The target is a bacterial protein containing a DUF4180 domain. Its binding site spans two helical stretches and the loops that follow them, and mixes exposed aromatic rings with acidic and basic side chains.

Target sequence: MLEITHGVPVFHCAPQGPPLGSERDAADIIGEAWSQQARVIAIPVSRLAEGFFRLETRMAGEFTQKFVNYRVPLAFLGDISEHVQRSSALASYVRETNRGNQIWYLADRAELDRRLGAAS

The starting design, a 94-residue minibinder: NEPSLRAEDPRGRDVEVTGLQLREARPGVIAIELIVQVEGERPARYLFVYDIATESGTLTQLSEGRALSPSVREELIDISAAIARAYYRRIKAQ

Predicted starting complex, target first:
């Protein structure tokens, strides 16, 4: 679903649907968002396949690399605190990644709204 | 403010895709016209034709000019196929 936030068209993935985690999933999401002229993509963490936040699976890195390569800003929305508490490596990855402007792991839509508003 | 996809060729030059014109050329076959701009070169027109059932696509250069590198061509085919599939889902209703 496409929504305008601070003049930015954001494509929001549905919270229900098949688990996401593959490079093909990423390409399909980018294609869908671009066909609707989105500038930013938001994915609810509830859509992510099991193992996405376990770094040894390499799912997060491989999935997000597609968005980096196409320079499409991506936000994951939802509470990942349980995953972060169980892995200091994940905590460091999320912290470093959130300092940039390509991939964000955010608690909710309100945090995304604030980030897009600050960038405007 | 038309959206564009970016990729890098092996020399690190930006590749920008714009001017998307999509249609269902025949049942289950999506045609996409693309304008591809490699940094430092003139824009070139391409036609991508994708068969939904066979999941196969063909990218054809329509204008004269330098051919795309194999890596850029492969990446354009992949993302254009994703766009074609998304377009097909949209036109075949919810």
């Amino acid at each position: 679903m496409l929504e305008i936030t601070h003049g930015v068209p954001v494509f929001h993935c549905a919270p229900q649907g098949p688990p996401l985690g593959s490079e093909r999933d990423a390409a399909d999401i980018i294609g869908e968002a671009w066909s609707q002229q989105a500038r930013v993509i938001a994915i609810p963490v509830s859509r992510l396949a099991e193992g996405f936040f376990r770094l040894e699976t390499r799912m997060a890195g491989e999935f997000t690399q597609k968005f980096v390569n196409y320079r499409v800003p991506l936000a994951f929305l939802g509470d990942i605190s349980e995953h972060v508490q169980r892995s200091s490596a994940l905590a460091s990855y999320v912290r470093e990644t959130n300092r940039g402007n390509q991939i964000w792991y955010l608690a909710d839509r309100a945090e995304l709204d604030r980030r897009l508003g600050a960038a405007s | 403010n038309e959206p564009s996809l970016r990729a890098e060729d092996p020399r690190g030059r930006d590749v920008e895709v714009t001017g998307l014109q999509l249609r269902e050329a025949r049942p289950g076959v999506i045609a996409i016209e693309l304008i591809v701009q490699v940094e430092g070169e003139r824009p070139a027109r391409y036609l991508f034709v994708y068969d939904i059932a066979t999941e196969s696509g063909t990218l054809t250069q329509l204008s004269e000019g330098r051919a795309l590198s194999p890596s850029v061509r492969e990446e354009l085919i992949d993302i254009s196929a994703a766009i074609a599939r998304a377009y097909y889902r949209r036109i075949k209703a919810q």

Every structure and every effect on binding here comes from computation, not experiment. Replacements are always in the binder, and each variant is built from, and compared with, the best design so far.

## Variant 1

Problem: Leu5, on the first strand, rests against target Trp34 and Tyr70, and loop residue Leu20 also meets Trp34. Say whether Leu5Met + Leu20Glu raises predicted binding.

Solution: It doesn't; predicted binding is about flat, and the start is retained. Met5 keeps both aromatic partners, while Glu20 makes no lasting contact. Methionine seems a fair hydrophobic substitute for leucine.

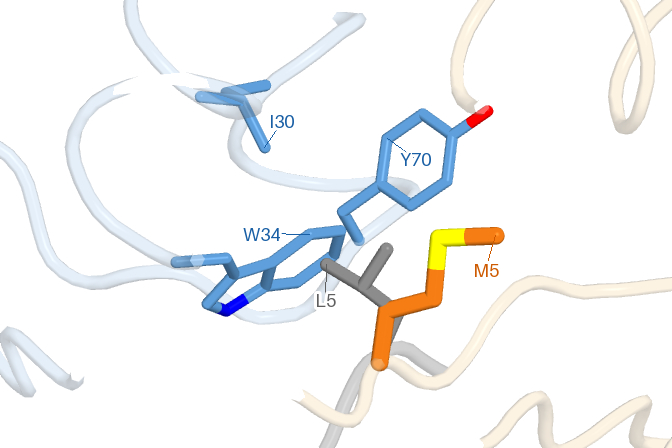
Leu5Met beside target Ile30, Trp34 and Tyr70, with the old side chain gray, the new one orange and target residues blue. Each close-up shows one of several predicted models, with close polar atoms joined by dashes; the text goes by what most predictions agree on, which may be fewer bonds.

## Variant 2

Problem: Leu5 and Leu20 share target Trp34, while Arg90, on the binder's helix, grazes target Ser35 and Gln36. Does Leu5Ala + Leu20Ile + Arg90Phe improve or worsen binding?

Solution: It worsens predicted binding, and no reliable pose emerges. Alanine may be too small to cover the target's rings, though any of the replacements could be responsible.

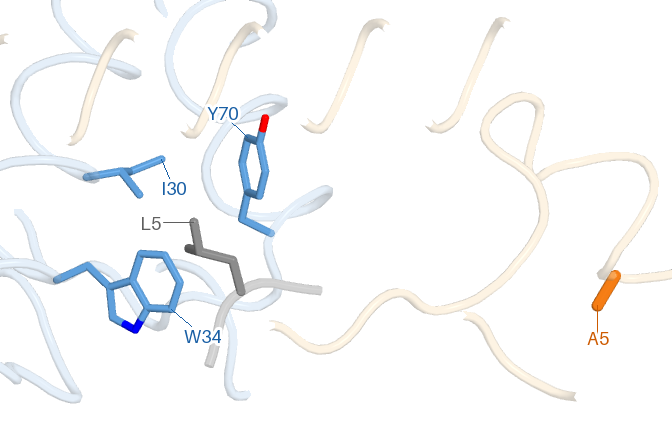
Leu5Ala overlaid on the earlier pose, near target Ile30, Trp34 and Tyr70.

## Variant 3

Problem: Thr18, on the second strand, has no steady partner, and helix residue Ala82 just reaches target Ala27, Asp28 and Gly31. Rate Thr18Ser + Ala82Arg as positive, negative or null for affinity.

Solution: Strongly positive, by prediction, and both are carried forward. Arg82 lies against target Ala27 and takes over from binder Arg85 in forming a salt bridge to Asp28. Ser18 makes no steady contact, so arginine's reach and charge probably explain the gain, despite target Arg24 nearby.

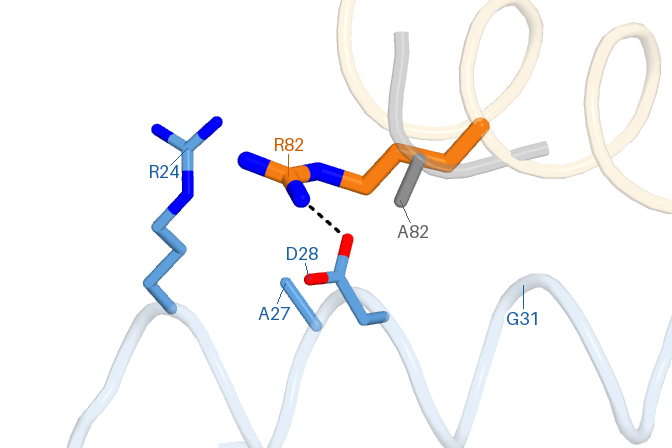
Ala82Arg with target Arg24, Ala27, Asp28 and Gly31.

## Variant 4

Problem: Glu2 brushes target Arg39. On the helix, Glu75 pairs with target Lys66 and hydrogen-bonds to Tyr70, and Arg90 now hydrogen-bonds to target Ser35. Is Glu2Gln + Glu75Tyr + Arg90Ser likely to make the binder stickier?

Solution: No, it is predicted to be far less sticky, with no dependable pose. Tyrosine cannot form the salt bridge and serine lacks arginine's reach, so two polar anchors may be lost together.

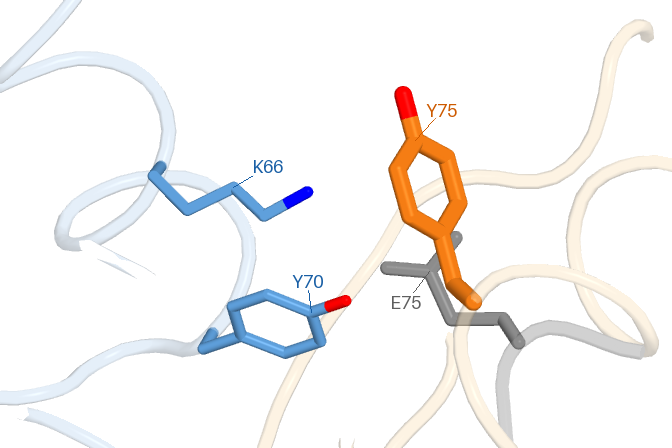
Glu75Tyr with target Lys66 and Tyr70.

## Variant 5

Problem: In the opening loop, Pro3 rests on target Trp34, and Ser4 skims target Trp34, Tyr70 and Arg71. Helix residue Ile77 has no steady partner. Say whether Pro3Leu + Ser4Arg + Ile77Phe raises binding.

Solution: It doesn't; computed binding is roughly level, so none is kept. Leu3 still meets Trp34, and Phe77 finds no partner. Arg4 gains a backbone hydrogen bond to Tyr70, perhaps offset by repulsion from Arg71.

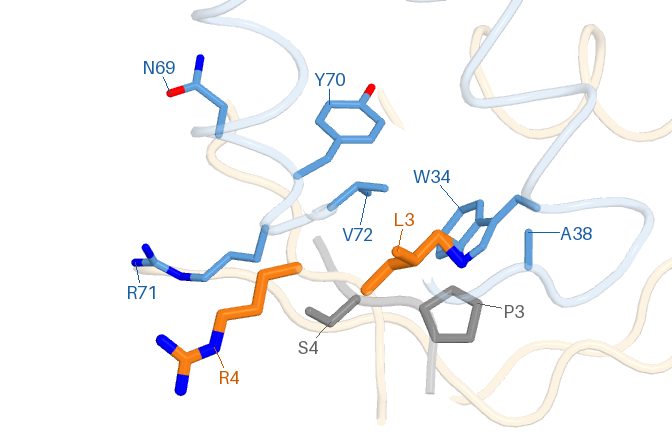
Ser4Arg and Pro3Leu near target Trp34, Ala38, Tyr70 and Arg71.

## Variant 6

Problem: Arg82 pairs with target Asp28, while Arg90 bonds to both the backbone and side chain of target Ser35. Does Arg82His + Arg90Gln improve or worsen binding?

Solution: It greatly worsens predicted binding. His82 offers Asp28 a hydrogen bond in place of the salt bridge, and Gln90 loses the bond to Ser35's backbone. These shorter, largely neutral side chains seem to do only part of the arginines' work.

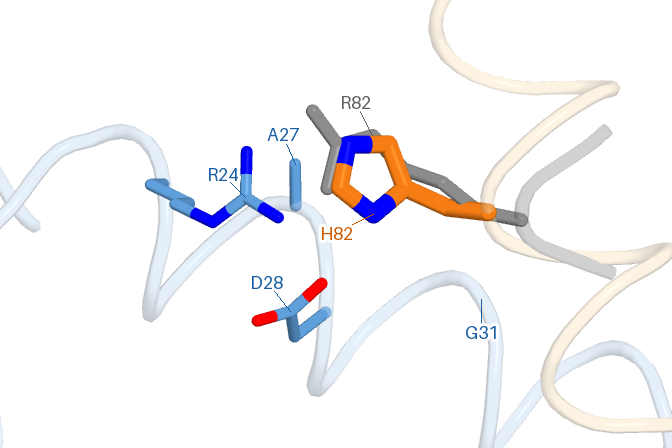
Arg82His with target Arg24, Ala27, Asp28 and Gly31.

## Variant 7

Problem: Glu2 lightly touches target Arg39, and Glu16, on the second strand, has no steady contact. Rate Glu2Thr + Glu16Val as positive, negative or null for affinity.

Solution: Null, most likely, in the model, and neither is kept. Neither new residue engages the target, suggesting that both positions are peripheral.

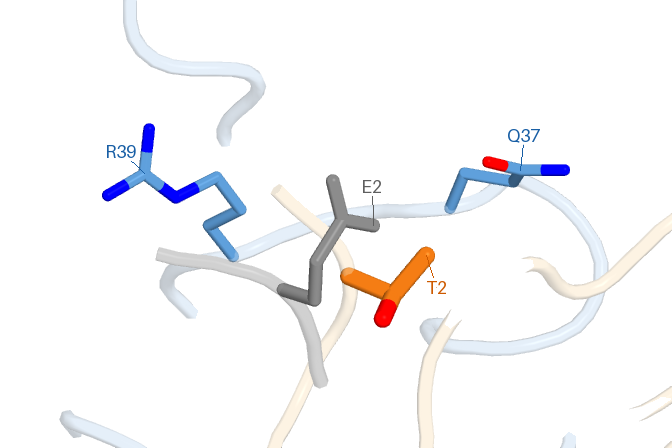
Glu2Thr with target Gln37 and Arg39.

## Variant 8

Problem: Pro3 meets target Trp34, Leu5 meets target Tyr70, and helix residue Ile79 touches both, along with target Ile30. Is Pro3Trp + Leu5Ile + Ile79Arg likely to make the binder stickier?

Solution: No, expected binding falls steeply, and the pose is uncertain. Burying arginine's charge in a hydrophobic patch is a plausible cause, though the other two changes in shape may contribute.

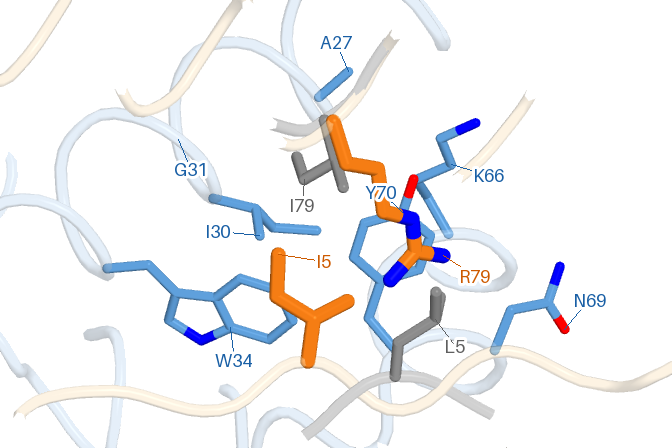
Ile79Arg and Leu5Ile overlaid on the earlier pose, near target Ile30, Trp34 and Tyr70.

## Variant 9

Problem: Ser4 skims target Trp34, Tyr70 and Arg71, while Arg82 and Arg90 hold target Asp28 and Ser35. Say whether Ser4Arg + Arg82Ala + Arg90Glu raises binding.

Solution: It doesn't; it sharply lowers predicted binding and leaves no trustworthy pose. Arg4 is tolerated in variant 5, so losing the two helix arginines is the likelier cause.

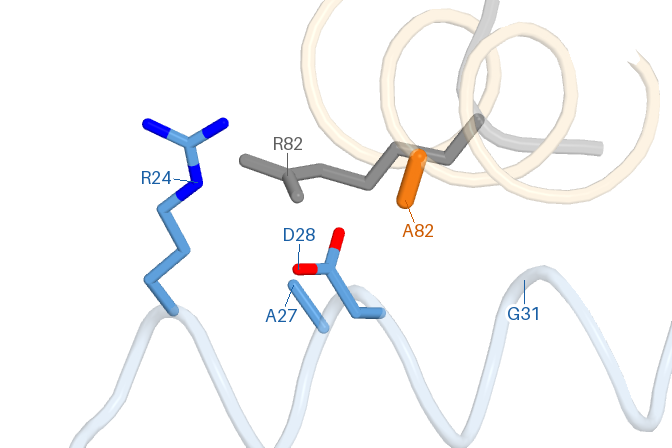
Arg82Ala with target Arg24, Ala27, Asp28 and Gly31.

## Variant 10

Problem: Besides their polar bonds, Arg82 leans on target Ala27 and Arg90 on target Gln36. Does Arg82Phe + Arg90Gln improve or worsen binding?

Solution: It worsens modelled binding greatly, and the binder cannot be placed reliably. Phenylalanine supplies bulk but no charge for target Asp28, although its effect cannot be separated from that of Gln90.

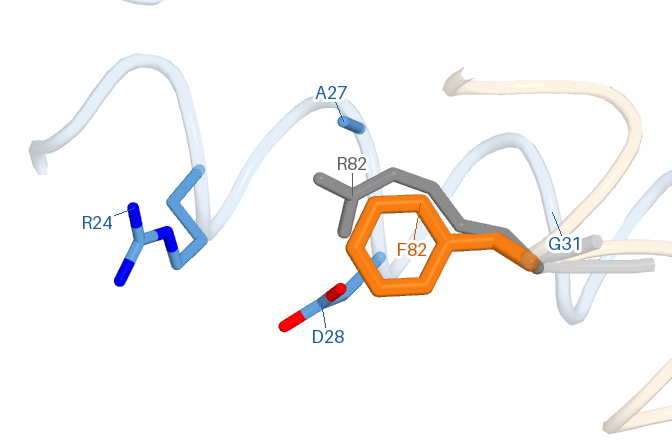
Arg82Phe with target Arg24, Ala27, Asp28 and Gly31.

## Variant 11

Problem: Arg6, on the first strand, shares a backbone hydrogen bond with target Asn69 and lies against target Arg71. Rate Arg6Trp as positive, negative or null for affinity.

Solution: Positive, by prediction, and this becomes the best design so far. Trp6 settles against target Tyr70. The gain probably comes from removing a positive charge beside Arg71 while adding a broad surface for packing.

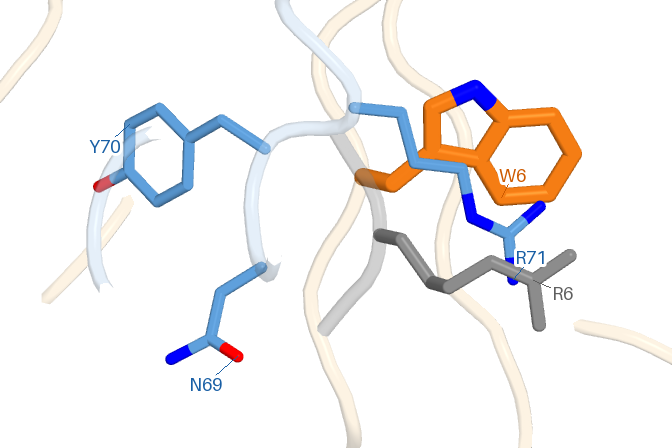
Arg6Trp with target Asn69, Tyr70 and Arg71.

## Variant 12

Problem: Ser4 grazes target Trp34 and Tyr70, strand residue Ala7 grazes target Asn69, and helix residue Tyr87 just reaches target Ser35. Is Ser4Arg + Ala7Met + Tyr87Leu likely to make the binder stickier?

Solution: Yes, it is predicted to be stickier, and all three are carried forward. The new side chains touch the target only lightly. Elsewhere, Trp6 gains a backbone bond to target Tyr70 and Leu20 meets target Trp34, while Trp6 and Ile79 lose some packing. These shifts single out no cause.

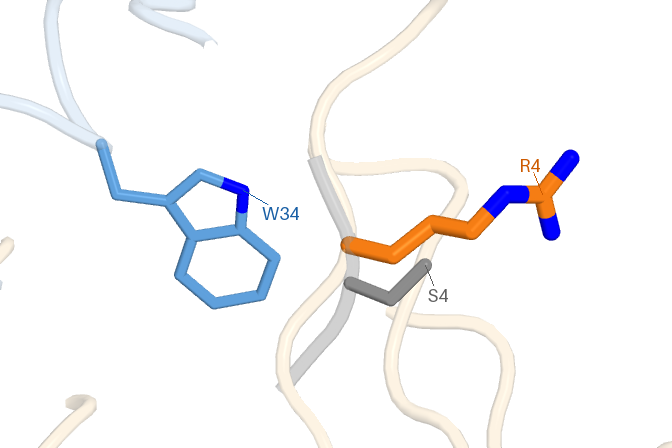
Ser4Arg with target Trp34.

## Variant 13

Problem: Met7 brushes target Asn69 and Tyr70. Say whether Met7Asn raises binding.

Solution: It doesn't; it lowers computed binding. Asn7 has no steady contact, and the backbone bond from binder Trp6 moves from target Tyr70 to Asn69. Methionine may help position this strand.

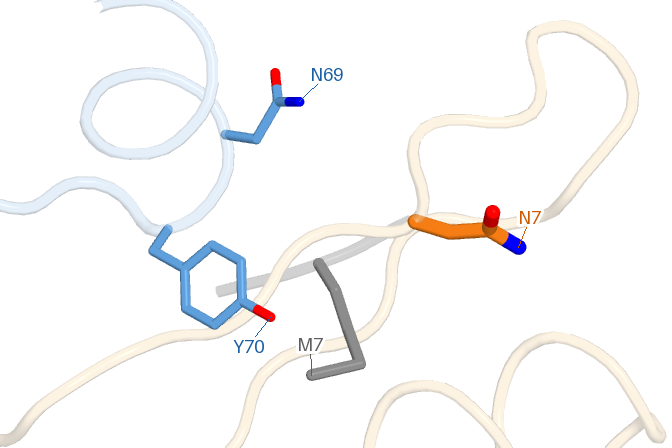
Met7Asn with target Asn69 and Tyr70.

## Variant 14

Problem: Trp6 now lies against target Arg71 and bonds through its backbone to target Tyr70. Does Trp6Lys improve or worsen binding?

Solution: It worsens predicted binding severely. Lys6 keeps both contacts but returns a positive charge to Arg71's side, and binder Leu20 leaves target Trp34. Arginine and lysine both trail tryptophan here, consistent with charge repulsion.

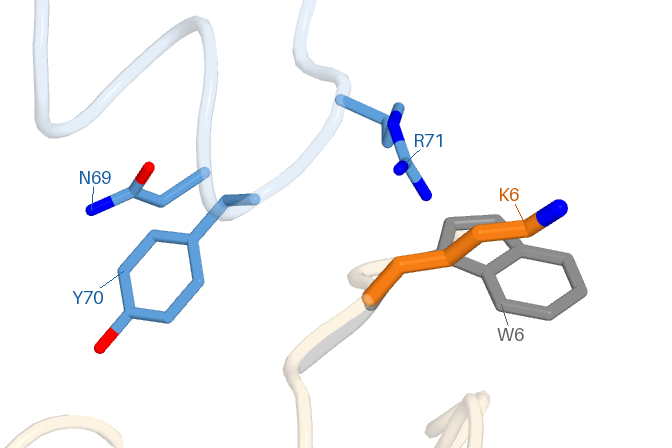
Trp6Lys with target Asn69, Tyr70 and Arg71.

## Variant 15

Problem: Glu2 skims target Arg39, second-strand Asp14 forms a salt bridge with target Arg71, and Arg82 forms one with target Asp28. Rate Glu2Gln + Asp14Ala + Arg82Glu as positive, negative or null for affinity.

Solution: Strongly negative, in the model. Gln2 remains marginal, both bridges vanish, and Glu82 faces Asp28 with a like charge. A bridge gained between binder Arg89 and target Glu32 apparently cannot compensate.

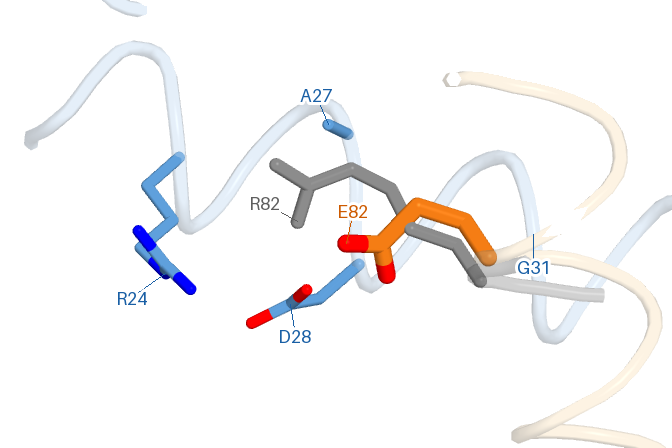
Arg82Glu with target Arg24, Ala27, Asp28 and Gly31.

## Variant 16

Problem: Arg4 makes only glancing contact with target Trp34 and Tyr70. Is Arg4Ser likely to make the binder stickier?

Solution: Yes, predicted binding improves, and serine is kept. Its own contacts are just as faint and do not explain the gain, though binder Leu20 and Leu87 now meet target Ser35 in place of binder Leu22. Variant 12 therefore probably owes its advantage to Met7, Leu87 or both.

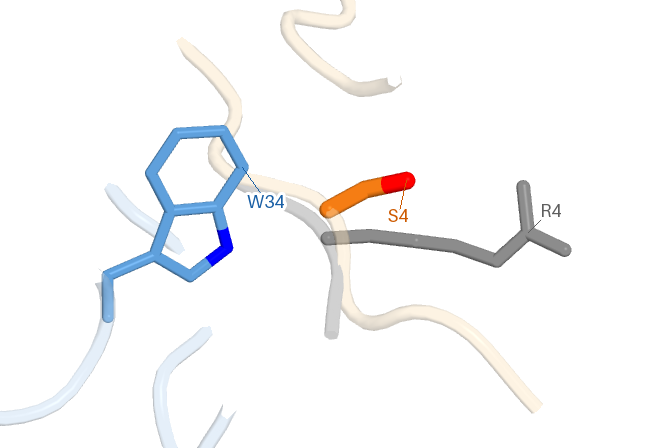
Arg4Ser with target Trp34.

## Variant 17

Problem: Helix residue Ala86 sits against target Glu32. Say whether Ala86Glu raises binding.

Solution: It doesn't; it lowers expected binding. Glu86 still touches Glu32, and the two negative charges probably repel.

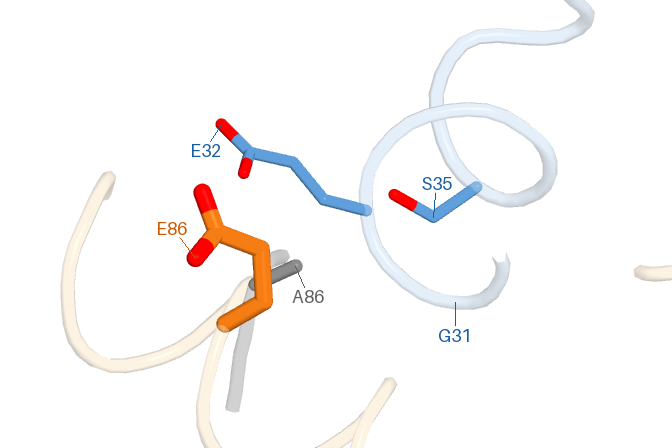
Ala86Glu with target Gly31, Glu32 and Ser35.

## The design and the site

The best design overall is variant 16, predicted to bind far better than the start. It carries Arg6Trp + Ala7Met + Thr18Ser + Ala82Arg + Tyr87Leu.

Final sequence: NEPSLWMEDPRGRDVEVSGLQLREARPGVIAIELIVQVEGERPARYLFVYDIATESGTLTQLSEGRALSPSVREELIDISARIARALYRRIKAQ

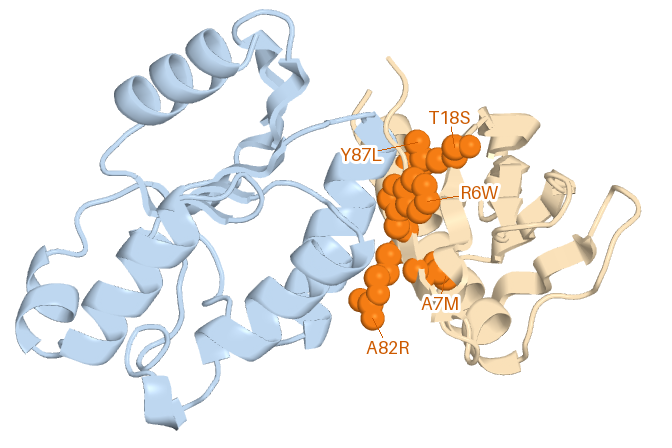
The final complex, with the target pale blue, the binder pale orange and side chains that differ from the start as orange spheres.

Along the binder's helix, the predictions favor long polar side chains matched to the target: Arg82 for target Asp28, Glu75 for target Lys66 and Tyr70, and Arg90 for target Ser35. Support is strongest for Arg82, though none of these is changed alone. Around target Trp34 and Tyr70, the models favor hydrophobic cover from binder Pro3, Leu5, Leu20, Leu34, Ile79 and Ile83.

Near the target's Arg71 loop, they favor tryptophan at binder position 6, methionine over asparagine at 7 and serine over arginine at 4, with Asp14 supplying an opposite charge. They disfavor a positive side chain at 6 and an acidic one at 86, where alanine fares better. On the less direct evidence of combined replacements, they also argue against an acid at 82, a charge at 79 and a very small residue at 5.